The target is an archaeal DUF424 family protein: MVKKVYLKKYESGGEILVAVCDENLLGKRFTEGKLVLDVKKEFYGGTLVTIDEAIRELKKATIANIVGENIVREALKEGLIHEEAILWVSNIPHAQIVKIKYPFI

The starting nanobody, numbered sequentially along its chain: QLQLVESGGGLVQAGGSMRLSCAASGSIINAWMGWHRQAPGKQRELVAAIGYPLTIYDDSVKGRFTISRDNTKNTVYLQMNSLKVEDTAVYYCARTQGRFVLYPKYWGQGTQVTVSS

The predicted pose of the binder on its target:
């Protein structure tokens, strides 16, 4: 079975934010100590796509916000994130990537 | 420059409730926003912070305070319930880059919250 993810894109002020979460996490809430991980439908609830499609969109994004073992593992494999940048809450990984923009003249 | 403007503070009796608002002059959707407080004679401390997908609460307020946001209004809220005298402080809205919630880049002017016994 091909694993799927929700993908939602936001564009504002020259930034392209791509929010992605594993299919099974949408709308779920996890708590560990002071941290609450809440996979809000308002933010992550976009189009259901394949992980390959999500990776293509993440490569184009200026800001990536990803939640879940499947998308985070694939982003690691693709070199989009480093393991040190992953935050774990109740065994759910989250990462945020902010790309450095090239200077404009 | 990004501006943060707090409102909603005032005087309230212990056990009561109050809601603070923080209006930002620009989009907050990709930001970590937070509330900090400074009681007389104490250092400023983190109360709560919110960024997708995370919400952080200091142990002293967990279960009593709720941070929330409205991206269409670029506004962050702090709902404060079961208020105690020790919650008396100036409350500051803050914006940080990423998850560095202890080192905010932008601050509001602050709003006084006074809880009377």
């Amino acid at each position: 079975m091909v694993k799927k993810v929700y993908l939602k894109k936001y564009e504002s002020g020259g930034e392209i934010l791509v929010a992605v979460c594993d299919e099974n996490l949408l709308g779920k809430r996890f708590t560990e100590g002071k941290l609450v991980l809440d996979v809000k439908k308002e933010f992550y609830g976009g189009t259901l796509v394949t992980i390959d499609e999500a990776i293509r969109e993440l490569k184009k994004a200026t800001i990536a916000n990803i939640v879940g073992e499947n998308i985070v593992r694939e982003a690691l494999k693709e070199g989009l994130i480093h393991e040190e940048a992953i935050l774990w809450v109740s065994n759910i990984p989250h990462a945020q990537i902010v790309k450095i923009k090239y200077p404009f003249i | 420059q990004l501006q943060l403007v707090e409102s909603g503070g005032g005087l309230v009796q212990a056990g009561g409730s109050m809601r603070l608002s923080c209006a930002a002059s620009g989009s907050i959707i990709n930001a970590w926003m937070g509330w900090h407080r400074q009681a007389p004679g104490k250092q400023r401390e983190l109360v709560a912070a919110i960024g997708y997908p995370l919400t952080i609460y200091d142990d002293s307020v967990k279960g009593r305070f709720t941070i929330s946001r409205d991206n269409t209004k670029n506004t962050v809220y702090l709902q404060m319930n079961s208020l105690k005298v020790e919650d008396t402080a100036v409350y500051y809205c803050a914006r940080t880059q990423g998850r560095f919630v202890l080192y905010p880049k932008y601050w509001g002017q602050g709003t006084q919250v006074t809880v009377s016994s």

All structures and binding effects here are computed predictions, not experimental measurements.

## Design 1: position 32

Problem: What happens with tyrosine in place of Trp32, in the binder's CDR1?

Solution: Predicted affinity is higher, and this becomes the working design. Trp32 has no steady partner, whereas the smaller tyrosine grazes target His94 and Gln96. Binder Arg99 loses its hydrogen bond to the backbone of target Ala85, so the contacts do not readily explain the gain.

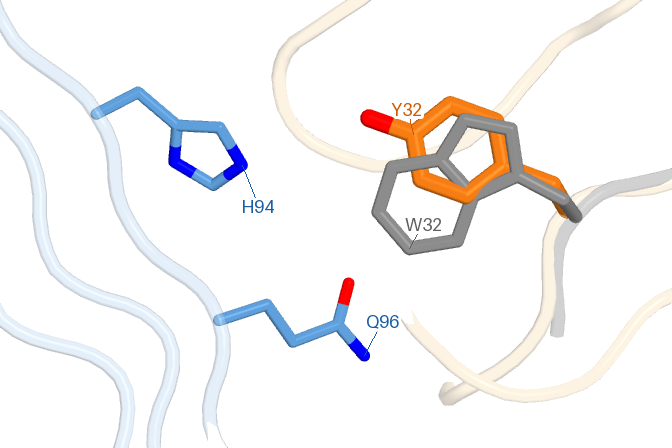
Tyrosine (orange) in place of Trp32 (gray), with target His94 and Gln96 (blue). Dashes in these pictures mark polar contacts in a single prediction; the description keeps to bonds found in a majority of the models.

## Design 2: positions 52 and 54

Problem: How does CDR2 fare with arginine in place of Tyr52 and phenylalanine in place of Leu54?

Solution: Computed binding goes down sharply, and both mutations are dropped. Tyr52 had rested against target Lys40, Phe43 and Tyr44, and Leu54 against target Leu37 and Leu87. Added charge or bulk may suit this largely nonpolar surface poorly, but the new complex cannot be modelled reliably.

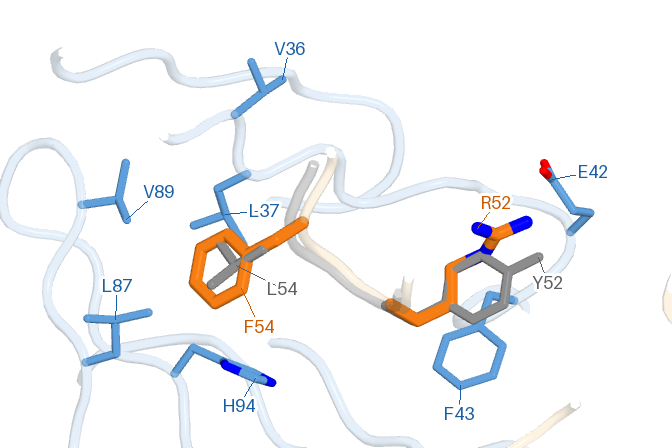
Arginine in place of Tyr52 and phenylalanine in place of Leu54, with target Leu37, Phe43 and Leu87.

## Design 3: position 98

Problem: What does glutamine in place of Gly98 do in CDR3?

Solution: Predicted affinity is about the same, so glycine stays. It only brushes target Gln96, and the longer glutamine finds no lasting partner.

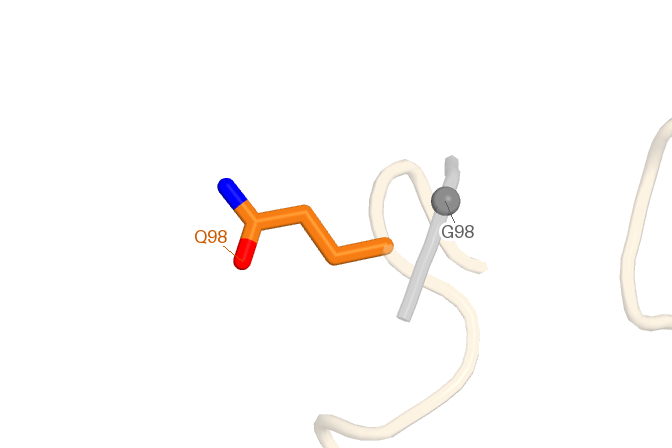
Glutamine in place of Gly98, with the old binder overlaid on the new pose and no target residue close enough to draw.

## Design 4: positions 53 and 55

Problem: What follows from alanine in place of Pro53 and isoleucine in place of Thr55, both in CDR2?

Solution: This is expected to be a much weaker binder and is set aside. Both positions keep their backbone hydrogen bonds, to target Asp38 and Val36 respectively. However, proline's ring touches target Leu37, Tyr44, Val67 and His94, and alanine misses Val67 and His94. Binder Ile29 also leaves target Phe43, and binder Tyr52 loses its backbone bond to target Asn65. Looser packing may be responsible, though neither mutation is isolated here.

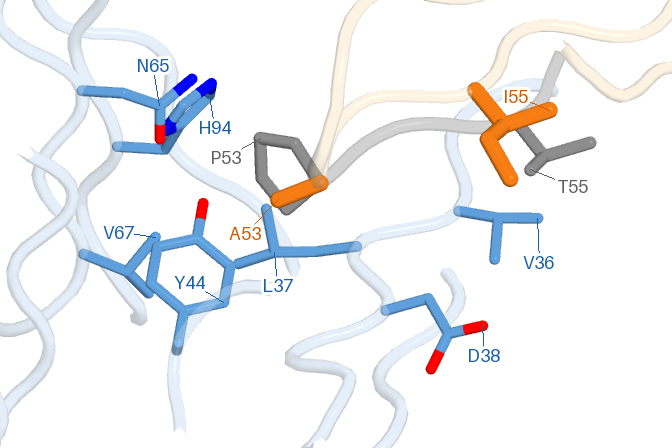
Alanine in place of Pro53 and isoleucine in place of Thr55, with target Val36, Tyr44, Val67 and His94.

## Design 5: positions 55 and 56

Problem: What if CDR2 carries glutamate in place of Thr55 and arginine in place of Ile56?

Solution: Computed binding goes up, and both mutations join the working design. Glu55 keeps the backbone bond to target Val36 and adds a salt bridge to target Arg29. Arg56, like isoleucine, lies against target Lys34 and Leu35. Elsewhere, binder Leu54 reaches target His94, and binder Arg99 regains its hydrogen bond. These gains plausibly outweigh the like charges nearby: target Asp38 beside the glutamate and target Lys34 beside Arg56.

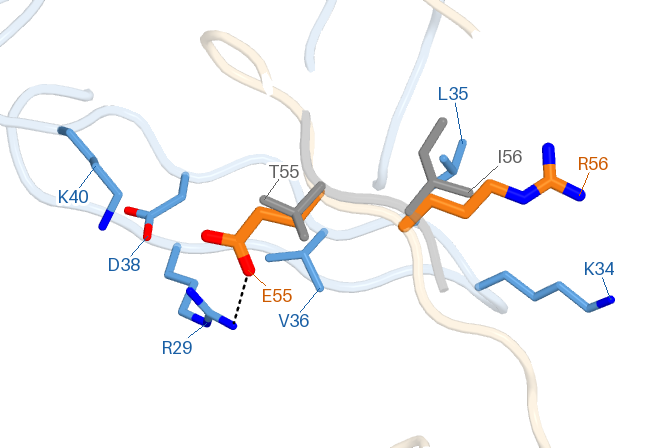
Glutamate in place of Thr55 and arginine in place of Ile56, with target Arg29, Lys34, Leu35 and Asp38.

## Design 6: positions 54 and 55

Problem: Where do isoleucine in place of Leu54 and glutamine in place of Glu55 leave the binder?

Solution: Computed binding holds roughly level, and neither is kept. Isoleucine retains target Leu37 and Leu87 but loses His94. Neutral glutamine gives up the bridge to target Arg29 while easing repulsion from target Asp38, effects that may cancel.

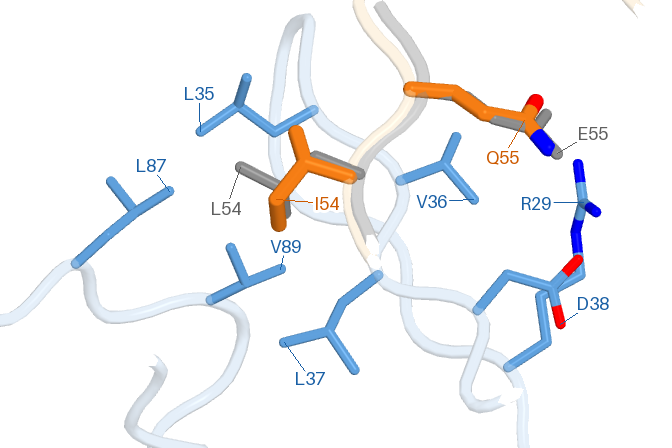
Isoleucine in place of Leu54 and glutamine in place of Glu55, with target Arg29, Leu37, Asp38 and Leu87.

## Design 7: position 53

Problem: What does alanine in place of Pro53 do alone?

Solution: Predicted affinity is far lower, so proline remains. Alanine keeps target Tyr44 and the backbone bond to Asp38, but loses Leu37, Val67 and His94. Again binder Ile29 parts from target Phe43, and the bond to target Asn65 disappears. Despite new contacts elsewhere, this working design seems to depend on the rigid ring to fill space and position its neighbors.

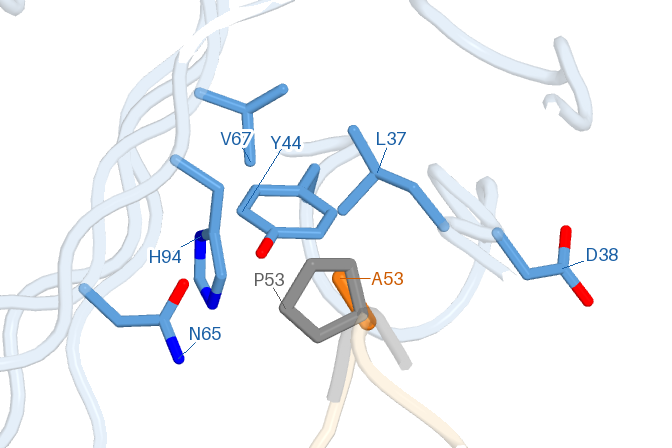
Alanine in place of Pro53, with target Leu37, Tyr44, Val67 and His94.

## Design 8: positions 52, 53 and 97

Problem: How about asparagine in place of Tyr52, alanine in place of Pro53 and leucine in place of Gln97?

Solution: A far weaker binder is expected, and the working design stands. Asparagine touches target Phe43 but not Lys40, while CDR3 position 97 has no steady contact either way. Alanine sheds the same packing as before, which could account for the drop.

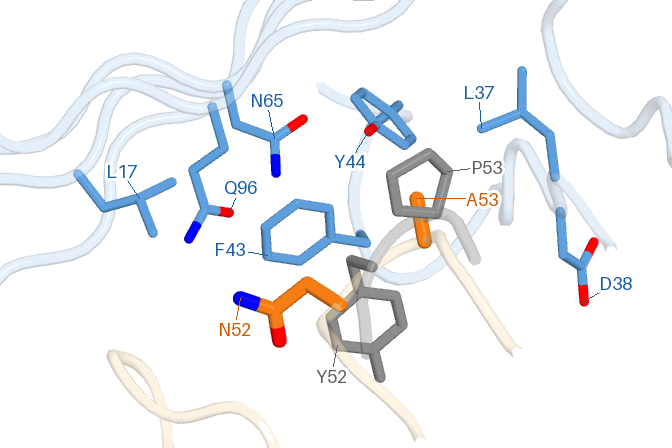
Asparagine in place of Tyr52 and alanine in place of Pro53, with target Leu37, Phe43 and Tyr44.

## Design 9: positions 29, 52 and 99

Problem: What comes of leucine in place of Ile29, asparagine in place of Tyr52 and isoleucine in place of Arg99?

Solution: This is expected to be a stronger binder, and all three mutations carry forward. In CDR1, Leu29 keeps target Tyr10 and Phe43 and adds Leu17, while binder Asn30 gains a backbone hydrogen bond to target Gln96. Asn52 loses target Lys40 but preserves the Phe43 contact and Asn65 bond. Ile99 gives up the bond to target Ala85. Leucine's different branching may fit the hydrophobic patch better, but the credit cannot be divided.

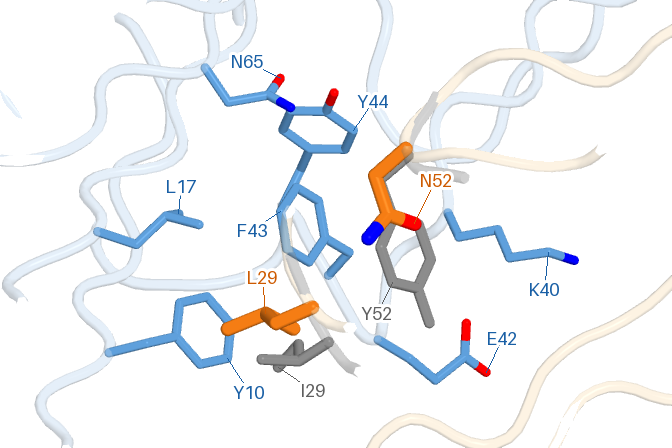
Leucine in place of Ile29 and asparagine in place of Tyr52, with target Tyr10, Leu17, Phe43 and Asn65.

## Design 10: positions 31 and 53

Problem: How does the binder respond to serine in place of Ala31 and alanine in place of Pro53?

Solution: Predicted affinity hardly moves, and neither is adopted. Position 31 makes no steady contact, and Ala53 again loses target Leu37, Val67 and His94. Backbone bonds to target Asn65 and Gln96 vanish, while binder Ser27 and Asn52 gain hydrogen bonds to target Ser12 and Gln96 respectively. This working design may tolerate alanine better, though the contacts do not clearly show why.

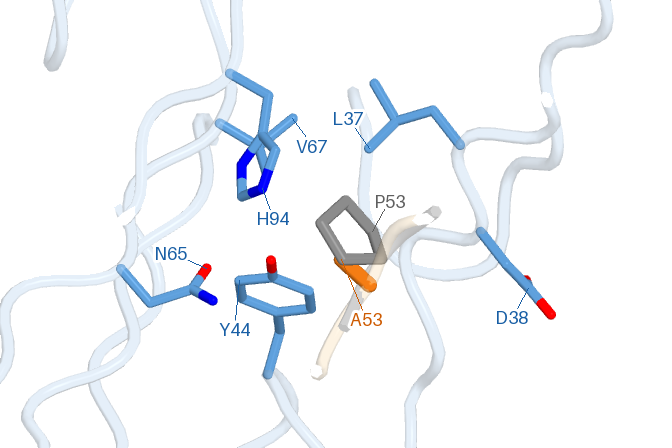
Alanine in place of Pro53, with target Leu37, Asp38, Tyr44 and Asn65.

## Design 11: position 105

Problem: What is the effect of aspartate in place of Lys105, in CDR3?

Solution: Computed binding is essentially unchanged, and lysine stays. Neither side chain engages the target steadily, which probably explains why reversing the charge matters little.

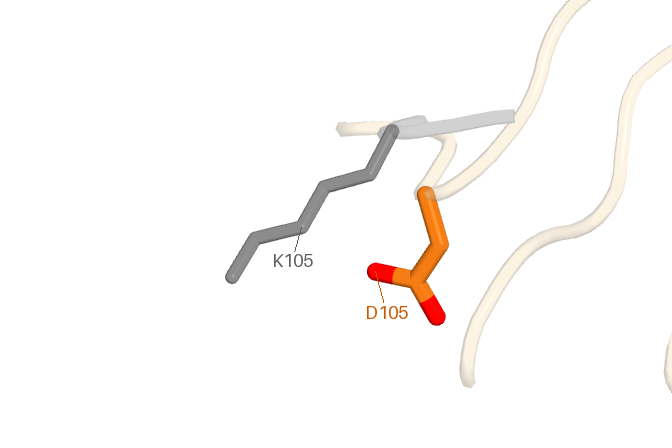
Aspartate in place of Lys105, with no target residue near enough to draw.

## Design 12: position 29

Problem: What happens with lysine in place of Leu29?

Solution: Computed binding goes down steeply, so leucine is retained. Lysine still touches target Tyr10 but loses Leu17 and Phe43. Binder Asn30 picks up target Leu17 but loses its bond to Gln96. A charged tip is probably a poor match for this oily patch.

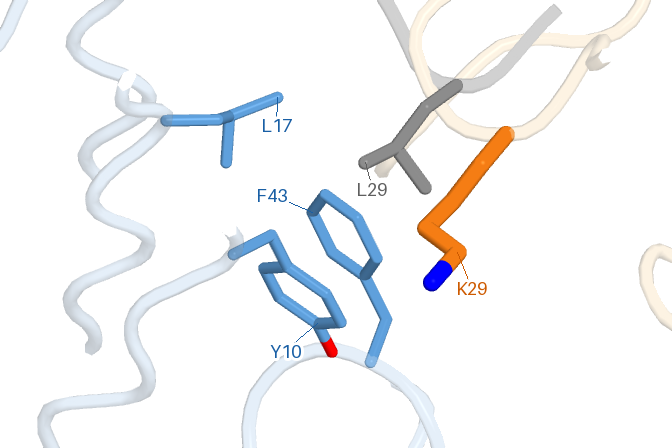
Lysine in place of Leu29, with target Tyr10, Leu17 and Phe43.

## Design 13: positions 54 and 57

Problem: How does CDR2 take phenylalanine in place of both Leu54 and Tyr57?

Solution: Predicted affinity is much lower, and both are discarded. Phe54 adds target Val89 to leucine's partners, but binder Pro53 loses target Val67. Phe57 keeps its backbone bond to target Lys34, yet neither it nor binder Glu55 still packs against target Val36. Crowding at 54 or the missing hydroxyl at 57 could be the cause.

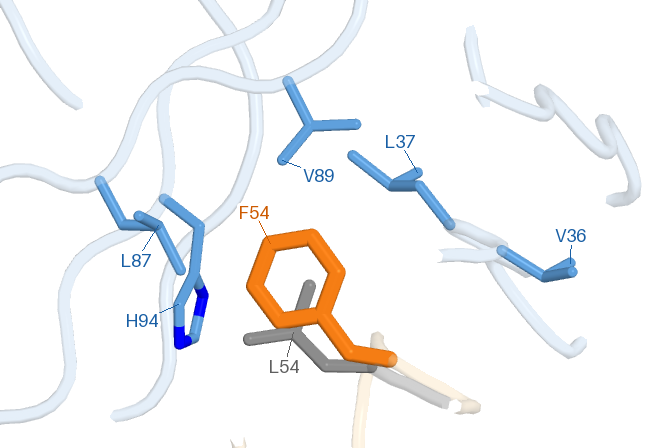
Phenylalanine in place of Leu54, with target Leu37, Leu87, Val89 and His94.

## Design 14: positions 53 and 105

Problem: What results from alanine in place of Pro53 with aspartate in place of Lys105?

Solution: The design is expected to bind about equally well, and the working design stays. Position 105 still lacks a partner. Proline's extra packing disappears, along with backbone bonds to target Asn65 and Gln96. Binder Ser27 bonds to target Ser12, but it also does so in design 8, so that alone cannot explain the tolerance.

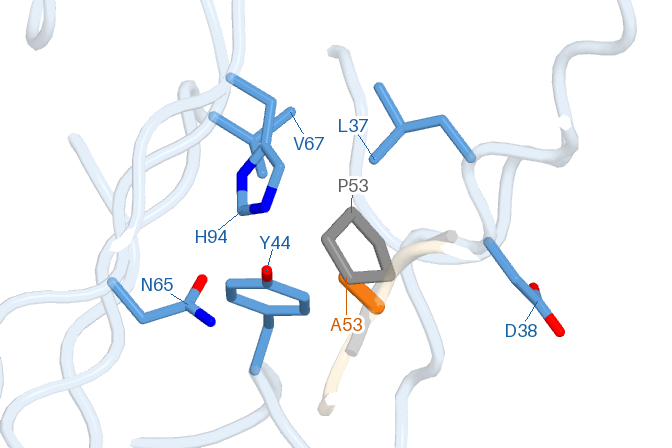
Alanine in place of Pro53, with target Tyr44, Asn65, Val67 and His94.

## Design 15: positions 32, 53 and 56

Problem: What about tryptophan in place of Tyr32, alanine in place of Pro53 and tyrosine in place of Arg56?

Solution: Predicted affinity is lower, and none is kept. Trp32 loses a glancing contact with target His94, Ala53 sheds the usual packing, and Tyr56 touches target Lys34 as well as Leu35. Since alanine is tolerated in designs 10 and 14, and design 1 favors Tyr32, the return to tryptophan may contribute.

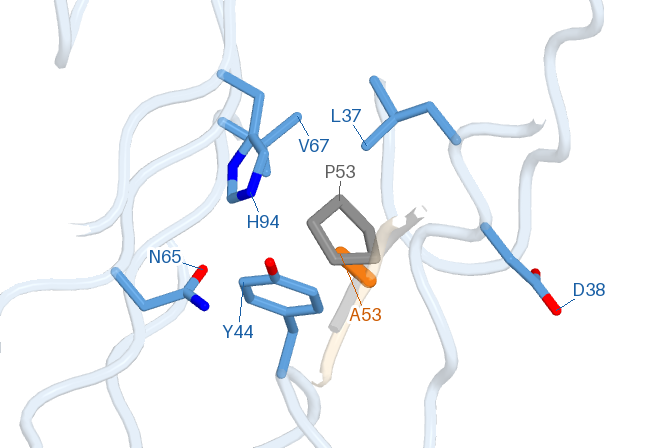
Alanine in place of Pro53, with target Leu37, Tyr44 and His94.

## Design 16: position 58

Problem: What does threonine in place of Asp58 do in CDR2?

Solution: Computed binding goes down a long way, so aspartate stays. Asp58 only skims target Lys34, and threonine has no steady contact. Lost charge attraction is possible, but so faint a contact does not explain so large an effect.

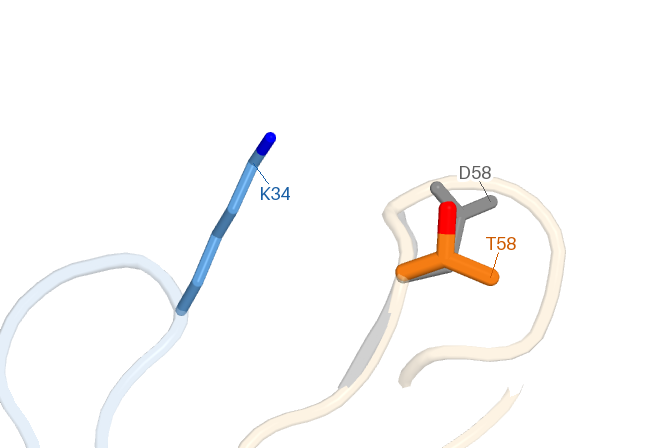
Threonine in place of Asp58, with target Lys34.

## What the target wants

The best overall is design 9, with far higher predicted affinity than the start. It carries Leu29, Tyr32, Asn52, Glu55, Arg56 and Ile99: QLQLVESGGGLVQAGGSMRLSCAASGSILNAYMGWHRQAPGKQRELVAAIGNPLERYDDSVKGRFTISRDNTKNTVYLQMNSLKVEDTAVYYCARTQGIFVLYPKYWGQGTQVTVSS

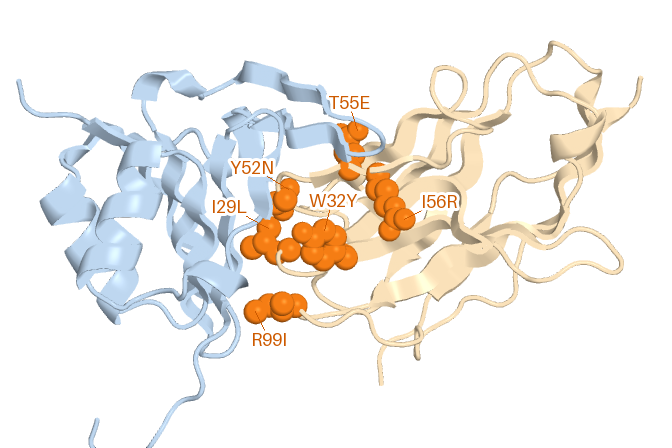
The final complex, with the target pale blue, the binder pale orange and mutated side chains as orange spheres.

The predictions favor a CDR2 whose backbone at positions 53, 55 and 57 pairs with target Asp38, Val36 and Lys34. Around this pairing they favor nonpolar packing: binder Leu29 against target Tyr10, Leu17 and Phe43, and an aliphatic residue at binder position 54 against target Leu37 and Leu87. Proline is the safest choice at binder position 53, although alanine is tolerated in some later combinations.

Elsewhere on the binder, they favor tyrosine over tryptophan at 32 and aspartate over threonine at 58. They accept asparagine at 52, glutamate or glutamine at 55 and arginine at 56, and respond little to the mutations at 98 and 105. They disfavor lysine at 29 and both combinations containing phenylalanine at 54, one with arginine at 52 and the other with phenylalanine at 57.